The target is a J domain-containing protein from Pentapetalae, and the binder is a minibinder of 79 residues.

Target sequence: MLELDKNYEIQDENLERKYKDWQKKLHPDLVHSKSQREREYAAEQSARVIEAYRTLTNPLSRAIYILKLEGIDVNEEETVSDPELLTEIMEIREAVEDAADSKALNEILSPVQEKLIQWSMSFANTFRNQKFDEALNCIRRMTYYDRVNKEIMKKL

Starting binder sequence: SPRPLTPAEIESLNKIISKMDDLVDKLEARLAELEAEDDEEEAEALLAEIDGLTEELIDGMDEYTEKQIEIMAANAASN

Computed backbone of the complex, before any changes:
Amino acid sequence: MLELDKNYEIQDENLERKYKDWQKKLHPDLVHSKSQREREYAAEQSARVIEAYRTLTNPLSRAIYILKLEGIDVNEEETVSDPELLTEIMEIREAVEDAADSKALNEILSPVQEKLIQWSMSFANTFRNQKFDEALNCIRRMTYYDRVNKEIMKKL
Amino acid sequence: SPRPLTPAEIESLNKIISKMDDLVDKLEARLAELEAEDDEEEAEALLAEIDGLTEELIDGMDEYTEKQIEIMAANAASN
């Protein structure tokens, strides 16, 4: 579906061209048709645009997509056996619950996004070196930070 | 190696993402409604709404990409 290279880092010129080429292929021709087949086709194209959006904007979604290309399915519901990470996430969530305003939320958000970036870079390195078990660990950690990132952004 | 994003750069990207996440939520809700809809007139109205939301999402993706390019250019100029 996506024509991005397996290179986890996005090149500005290649990404823009591939994104625009993908848009042309998947821009739905949502003709106001009453046939069931045409309705199914339009819905499928809209769902593909949603998937492309997530891959474009979300490092976790990109990492999962790249591992899927290697035949490795990621279970996002799988927990991590890392008490320090789980404690860190719990403390972040408590701080988010206690935050009084947008300034406090943004102060929590910046370190969370930094961690997400750090683990996405670790994923790229371990994937490049074909250390797929380590790459999976990166994704599992990114999953926790991604969820908290989304929780904070919804309260902003 | 590229520099970390500034707080202002992060905020500008997050605003675009928040808009697109809202569009995705609406789009997914309308797709679920379409799957269950038997009435041709209601299905056609849902398809028109899905088309409009999809176009807004594509426009948002263009906006996000343009902002990333601006940030990359600003990073290069900082050297």
């Amino acid at each position: 579906m996506l024509e991005l290279d397996k290179n986890y880092e996005i090149q500005d010129e290649n990404l823009e061209r591939k994104y625009k080429d993908w848009q042309k292929k998947l821009h739905p021709d949502l003709v106001h048709s009453k046939s069931q087949r045409e309705r199914e086709y339009a819905a499928e194209q809209s769902a593909r645009v949603i998937e492309a959006y997530r891959t474009l904007t979300n490092p976790l979604s990109r990492a999962i997509y790249i591992l899927k290309l290697e035949g490795i399915d990621v279970n996002e519901e799988e927990t991590v056996s890392d008490p320090e990470l789980l404690t860190e996430i719990m403390e972040i969530r408590e701080a988010v619950e206690d935050a009084a305003d947008s300034k406090a939320l943004n102060e929590i958000l910046s370190p969370v996004q930094e961690k997400l970036i750090q683990w996405s870079m670790s994923f790229a390195n371990t994937f490049r070196n074909q250390k797929f078990d380590e790459a999976l660990n990166c994704i599992r950690r990114m999953t926790y930070y991604d969820r908290v990132n989304k929780e904070i952004m919804k309260k902003l | 190696s590229p520099r970390p994003l500034t707080p202002a750069e992060i905020e500008s990207l997050n605003k675009i993402i928040s808009k697109m996440d809202d569009l995705v939520d609406k789009l997914e809700a309308r797709l679920a409604e379409l799957e269950a809809e038997d009435d041709e007139e209601e299905a056609e109205a849902l398809l028109a709404e899905i088309d409009g939301l999809t176009e807004e999402l594509i426009d948002g993706m263009d906006e996000y990409t343009e902002k990333q390019i601006e940030i990359m250019a600003a990073n290069a100029a900082s050297n």

Structures and outcomes alike are computed by a structural model, not measured; the effects described are likely, but remain unverified.

The first candidate puts asparagine in place of Ile58, in the binder's second helix. It comes out behind the starting design in the prediction, so the starting design stays the best design so far. Ile58 rests against the target's Gln23, His27 and Val49, whereas the model does not place Asn58 with any confidence. A likely reason is that a polar side chain gives up the greasy contact that isoleucine makes with Val49.

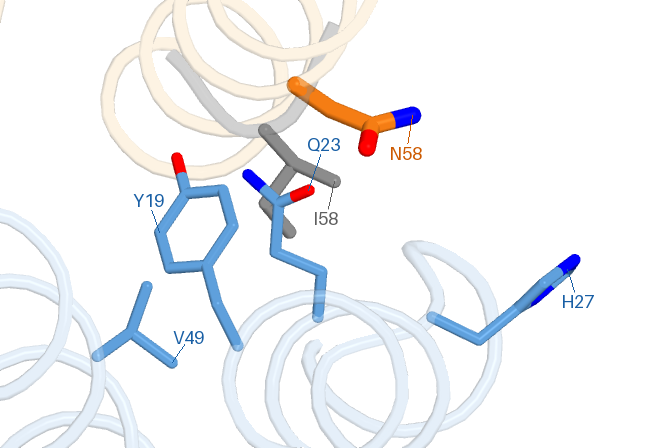
Close-up of asparagine in place of Ile58, with the old side chain in gray, the new one in orange and the target's Tyr19, Gln23, His27 and Val49 in blue. Throughout, dashed lines are the polar contacts of just the one model drawn; only those that persist from model to model count as bonds in the text.

The second candidate, also built on the starting design, carries two mutations: valine in place of Leu5, in the loop before the first helix, and isoleucine in place of Thr54, in the second helix. It comes out far ahead in the prediction and becomes the best design so far. Leu5 has no lasting contact with the target, while Val5 sits against the target's Ile117 and Met121. Thr54 hydrogen-bonds to the target's Ser46 and touches Val49; Ile54 leans on Gln45 instead. The whole binder also settles differently, and its Leu34 gains contact with the target's Arg39, including a backbone hydrogen bond. The new nonpolar contact at position 5 probably helps, but the two mutations come together and their shares cannot be separated.

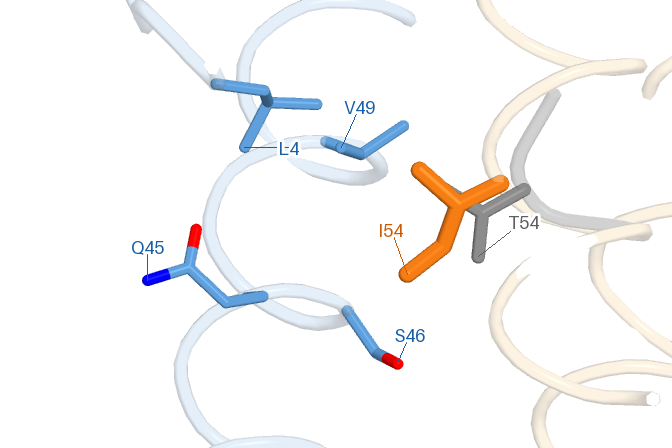
Close-up of isoleucine in place of Thr54, with the old binder laid onto the new pose and the target's Leu4, Gln45, Ser46 and Val49 shown.

Next, leucine in place of Pro2, near the start of the chain, is combined with arginine in place of Ala45, in the second helix. The candidate comes out level with the best design so far, which is kept. Leu2 touches the target's Asn125 just as Pro2 does, and neither Ala45 nor Arg45 holds a steady contact with the target. The binder shifts somewhat, but with so little changed at either position, a flat result is unsurprising.

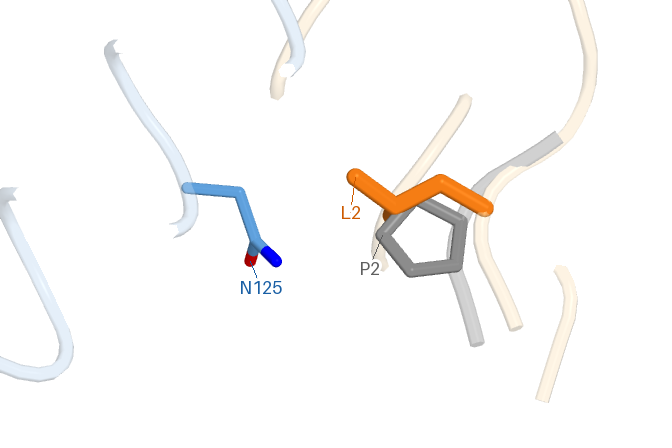
Close-up of leucine in place of Pro2, with the old binder laid onto the new pose and the target's Asn125 shown.

Another pair follows: leucine in place of Met20, in the first helix, and aspartate in place of Glu44, in the second. The prediction shows a loss, and the best design so far is unchanged. Leu20 still meets the target's Tyr53, as Met20 does. Glu44 has no steady contact, whereas Asp44 lies near the target's Glu38, which carries the same negative charge. The pose moves, and the binder's Met72 loses its contact with the target's Met121. Repulsion between the two acids may contribute, though the leucine cannot be ruled out as a cause.

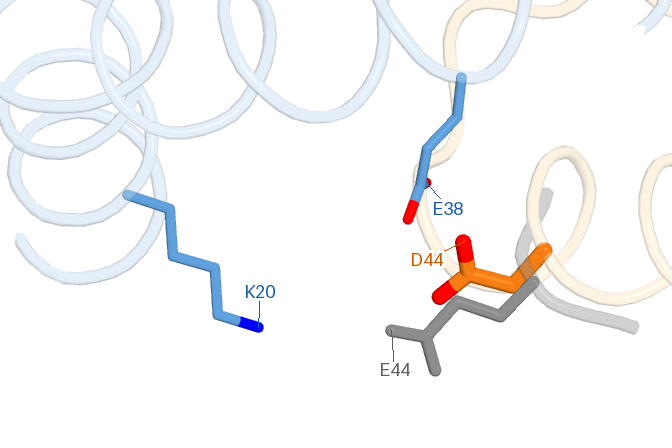
Close-up of aspartate in place of Glu44, with the target's Lys20 and Glu38 shown.

Phenylalanine in place of Ile17, in the first helix, is tested alone. This is a large predicted loss, and the mutation is not carried forward. Ile17 touches the target's Thr57 and makes a backbone hydrogen bond to Tyr53; Phe17 keeps the first contact but not the second. As the binder shifts, Ile10 comes away from the target's Glu114 and Met72 from Met121. A salt bridge from the binder's Glu28 to the target's Arg54 appears, as does a contact between Leu57 and Tyr53, yet neither makes up the deficit. The bulkier ring is perhaps too large for this spot.

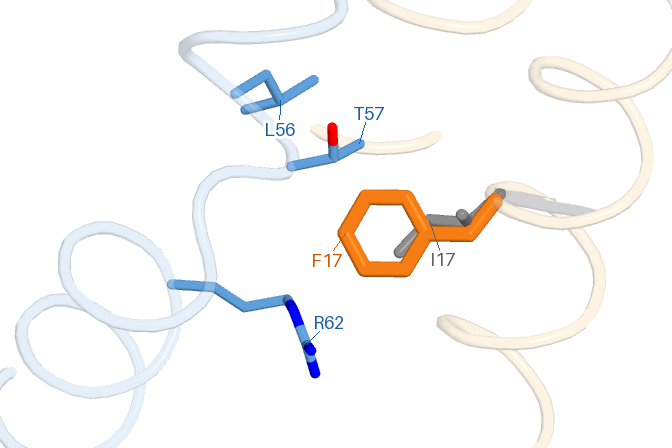
Close-up of phenylalanine in place of Ile17, with the old binder laid onto the new pose and the target's Leu56, Thr57 and Arg62 shown.

Asparagine in place of Ile58 now returns, this time together with tryptophan in place of Gln68, further along the second helix. The pair comes out ahead in the prediction, and both mutations enter the best design so far. In the current pose Ile58 no longer has a steady contact to lose, and Asn58 only grazes the target's Val49. Gln68 has slight contact with the target's Leu56 and Arg62, while Trp68 spreads over Arg62, Ile117, Ser120 and Met121. The large aromatic surface of tryptophan is the likelier source of the gain, although asparagine's share remains untested.

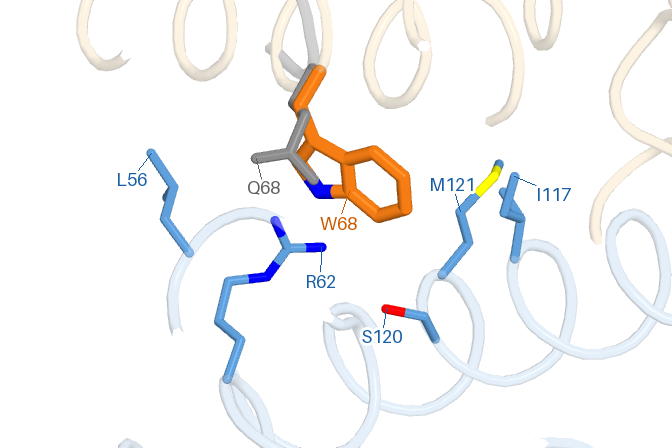
Close-up of tryptophan in place of Gln68, with the target's Leu56, Arg62, Ile117, Ser120 and Met121 shown.

The following candidate has glutamine in place of Leu27, in the first helix, and tryptophan in place of Ile71, in the second. It falls far behind in the prediction, leaving the best design so far as it is. Leu27 nestles against the target's Ser46 and Ile50; Gln27 hydrogen-bonds to Ser46 but no longer reaches Ile50. Trp71 touches the target's Met121, as Ile71 does, and the binder's Leu57 picks up Ile50 and Tyr53. Trading a nonpolar side chain for a polar one beside Ile50 is a plausible cost, but the bulk of Trp71 could matter as well.

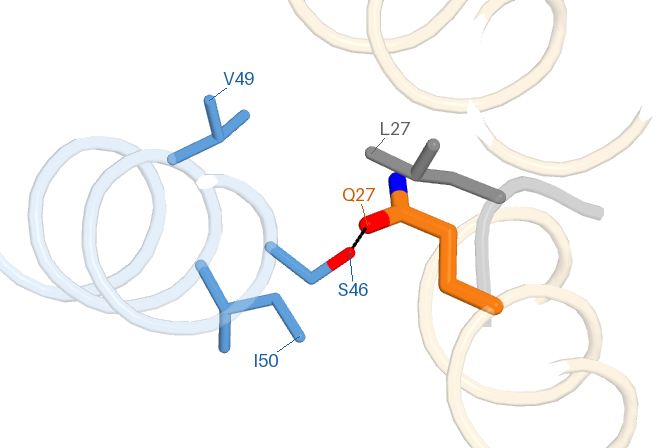
Close-up of glutamine in place of Leu27, with the target's Ser46, Val49 and Ile50 shown.

Glutamate in place of Ala43, early in the second helix, comes out about even with the best design so far and is not adopted. The binder's Ala43 makes only light contact with the target's Arg39. Glu43 forms a salt bridge with Arg39 and a hydrogen bond to Ser35, but it also sits close to the target's Glu38, and the backbone hydrogen bond from Leu34 to Arg39 disappears. The attraction to arginine may be offset by the nearby like charge.

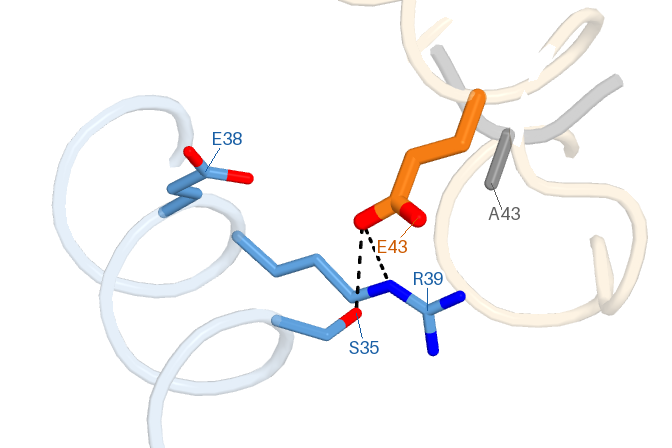
Close-up of glutamate in place of Ala43, with the target's Ser35, Glu38 and Arg39 shown.

At position 5, in the loop, the next mutation is asparagine in place of Val5. The result is a predicted loss, so valine stays. Val5 lies against the target's Ile117 and Met121 and makes a backbone hydrogen bond to Gln118. Asn5 has neither nonpolar contact, and its backbone bonds to Glu114 instead; the binder's Ile10 also lets go of Glu114. A polar side chain seems a poor match for the greasy surface that valine covers.

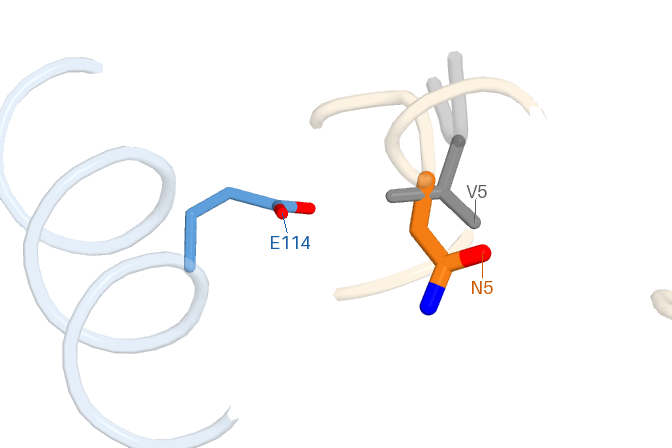
Close-up of asparagine in place of Val5, with the old binder laid onto the new pose and the target's Glu114 shown.

Tyrosine in place of Met72, towards the end of the second helix, brings a predicted gain and joins the best design so far. Met72 touches the target's Met121; Tyr72 keeps that neighbor and adds Ala124. The broader aromatic side chain probably covers more of this nonpolar patch, and as the only mutation made here, it can be credited with the improvement.

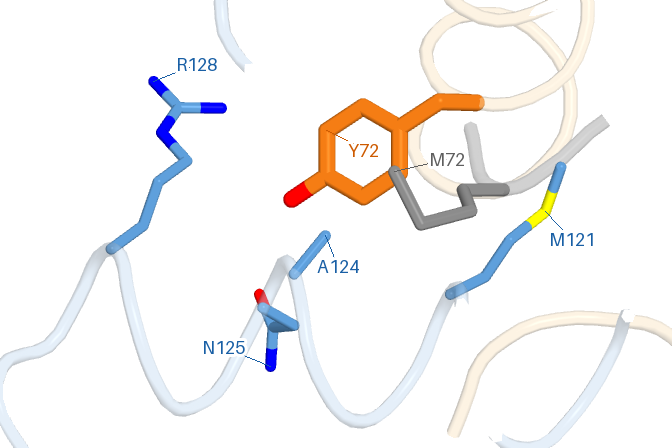
Close-up of tyrosine in place of Met72, with the target's Met121, Ala124, Asn125 and Arg128 shown.

Glutamate in place of Ala43 is then tried once more, now alongside Trp68 and Tyr72. It makes no real difference in the prediction, and alanine remains. The contacts repeat: a salt bridge with the target's Arg39, a hydrogen bond to Ser35, and an uneasy closeness to Glu38. This time the loss at Leu34 is absent, yet the balance is still flat, which fits the idea that attraction and repulsion roughly cancel.

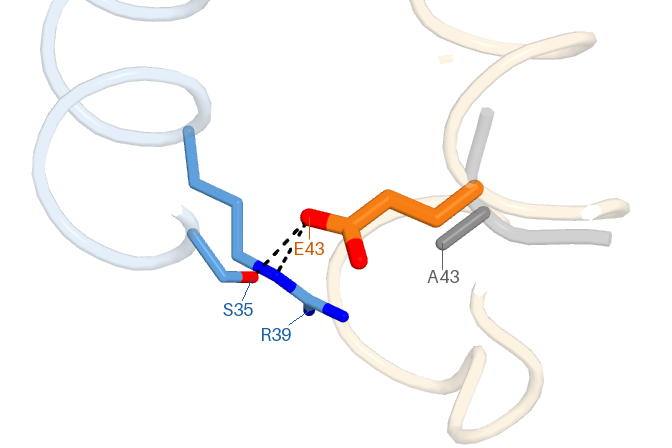
Close-up of glutamate in place of Ala43 in the updated design, with the target's Ser35 and Arg39 shown.

Two larger aromatics come next: tyrosine in place of Leu31, in the first helix, and tryptophan in place of Met61, in the second. Together they produce a large predicted loss, and neither is kept. Leu31 sits on the target's Ala43 and Ser46, while Tyr31 trades Ala43 for Leu26. Met61 reaches the target's Ala52, Tyr53 and Leu56, while Trp61 holds Tyr53 and Thr57. The binder is displaced, and both the backbone hydrogen bond from Ile17 and the hydrogen bond from Asp21 to the target's Tyr53 are lost. The added bulk may force this shift, but which residue is responsible is unclear.

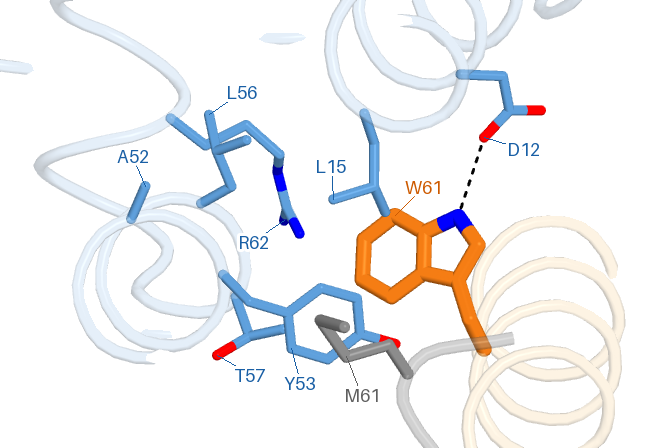
Close-up of tryptophan in place of Met61, with the target's Asp12, Leu15, Ala52, Tyr53, Leu56, Thr57 and Arg62 shown.

Isoleucine in place of Val24, in the middle of the first helix, comes out behind in the prediction, and valine is retained. Both side chains rest on the target's Ile50 and Tyr53, so the contacts do not explain the difference. Isoleucine is slightly larger, and tight space is one possible reason.

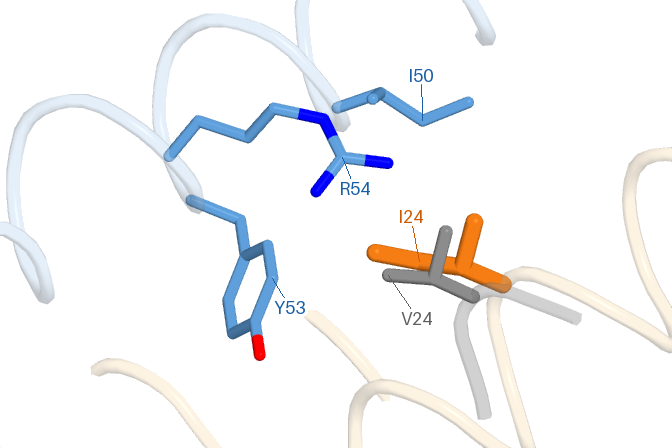
Close-up of isoleucine in place of Val24, with the target's Ile50, Tyr53 and Arg54 shown.

In the next candidate, isoleucine in place of Met20, in the first helix, accompanies glutamate in place of Lys67, in the second. The predicted loss is large, and the best design so far stands. Ile20 still touches the target's Tyr53, and position 67 has no steady contact before or after. The damage appears elsewhere: Ile17 loses its backbone hydrogen bond to Tyr53, Ile54 its contact with Val49, and Tyr64 its contact with Leu56. The contacts do not show which mutation causes this.

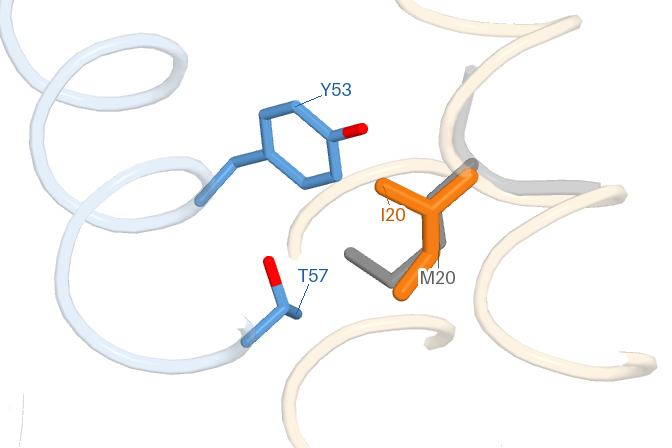
Close-up of isoleucine in place of Met20, with the target's Tyr53 and Thr57 shown.

Valine in place of Ile10, near the start of the first helix, comes out ahead in the prediction and is carried forward. Ile10 touches the target's Glu114, while Val10 touches both Glu114 and Ile117, and the neighboring Leu13 now meets Ile117 too. The smaller side chain may allow a closer fit here.

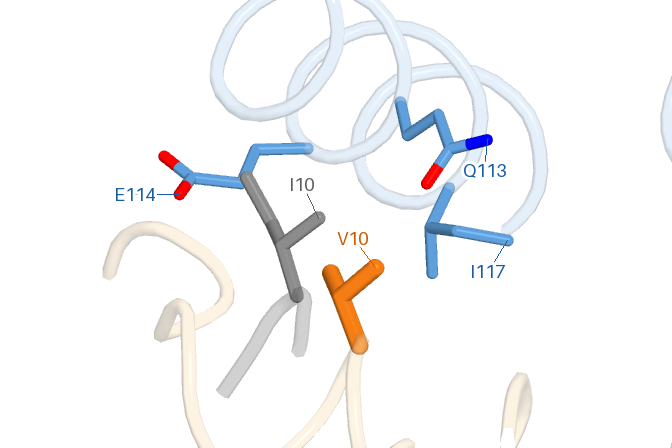
Close-up of valine in place of Ile10, with the target's Gln113, Glu114 and Ile117 shown.

Isoleucine in place of Leu57, in the second helix, leaves the prediction essentially where it was, and leucine is kept. Either residue lies against the target's Val49. The two are equal in size and similarly nonpolar, which fits the even result.

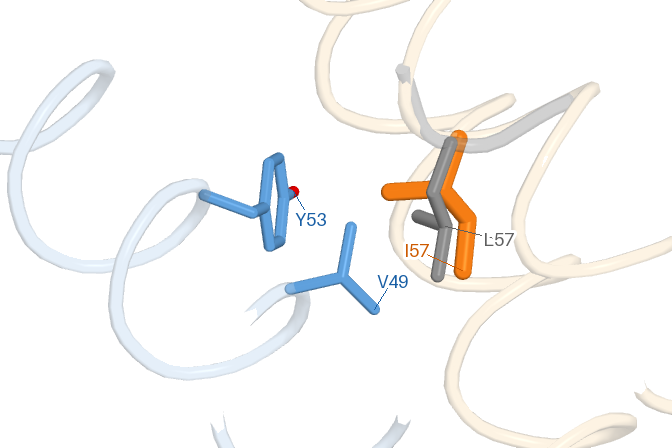
Close-up of isoleucine in place of Leu57, with the target's Val49 and Tyr53 shown.

The best design overall is therefore the one completed by valine at position 10, which also carries Val5, Ile54, Asn58, Trp68 and Tyr72. It comes out far ahead of the starting design in the prediction.

Final binder sequence: SPRPVTPAEVESLNKIISKMDDLVDKLEARLAELEAEDDEEEAEALLAEIDGLIEELNDGMDEYTEKWIEIYAANAASN

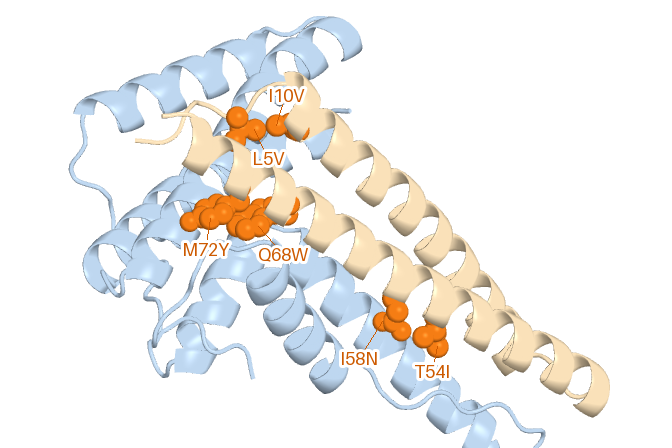
The whole final complex, with the target in pale blue, the binder in pale orange and the side chains that differ from the start as orange spheres.

Taken together, the predictions favor a binder that lays two largely nonpolar helices across this target. At the center, the first helix offers Ile17, Met20, Val24 and Leu27 to the target's Ser46, Ile50, Tyr53 and Thr57, and the second adds Leu57, Met61 and Tyr64 around Val49, Tyr53 and Leu56. Size matters here: phenylalanine at 17 and isoleucine at 24 each lose ground alone. Met20 also looks best left alone, though both of its replacements were tested with a second mutation. Position 57 is more tolerant, accepting leucine or isoleucine.

The patch around the target's Glu114, Ile117, Met121 and Ala124 favors compact nonpolar residues from the start of the binder and broad aromatics from its end. Valine suits position 10 better than isoleucine, and position 5 better than asparagine. Tyrosine at 72 is a clear predicted improvement over methionine; tryptophan at 68 is a probable one, since it arrived with Asn58. That asparagine is behind in the original pose and acceptable only in the later combination, so position 58 remains unsettled, as does the separate value of Ile54.

Near the target's Arg39, an acidic residue can form a salt bridge, as Glu40 does in the final design, but Glu38 lies close by, and a further acid at 43 brings no predicted benefit. What the predictions advise against is extra bulk in the packed center and polar side chains facing the nonpolar patches. Large aromatics are better placed at the edge, as at 68 and 72, than at 31 and 61, where the pair together does badly.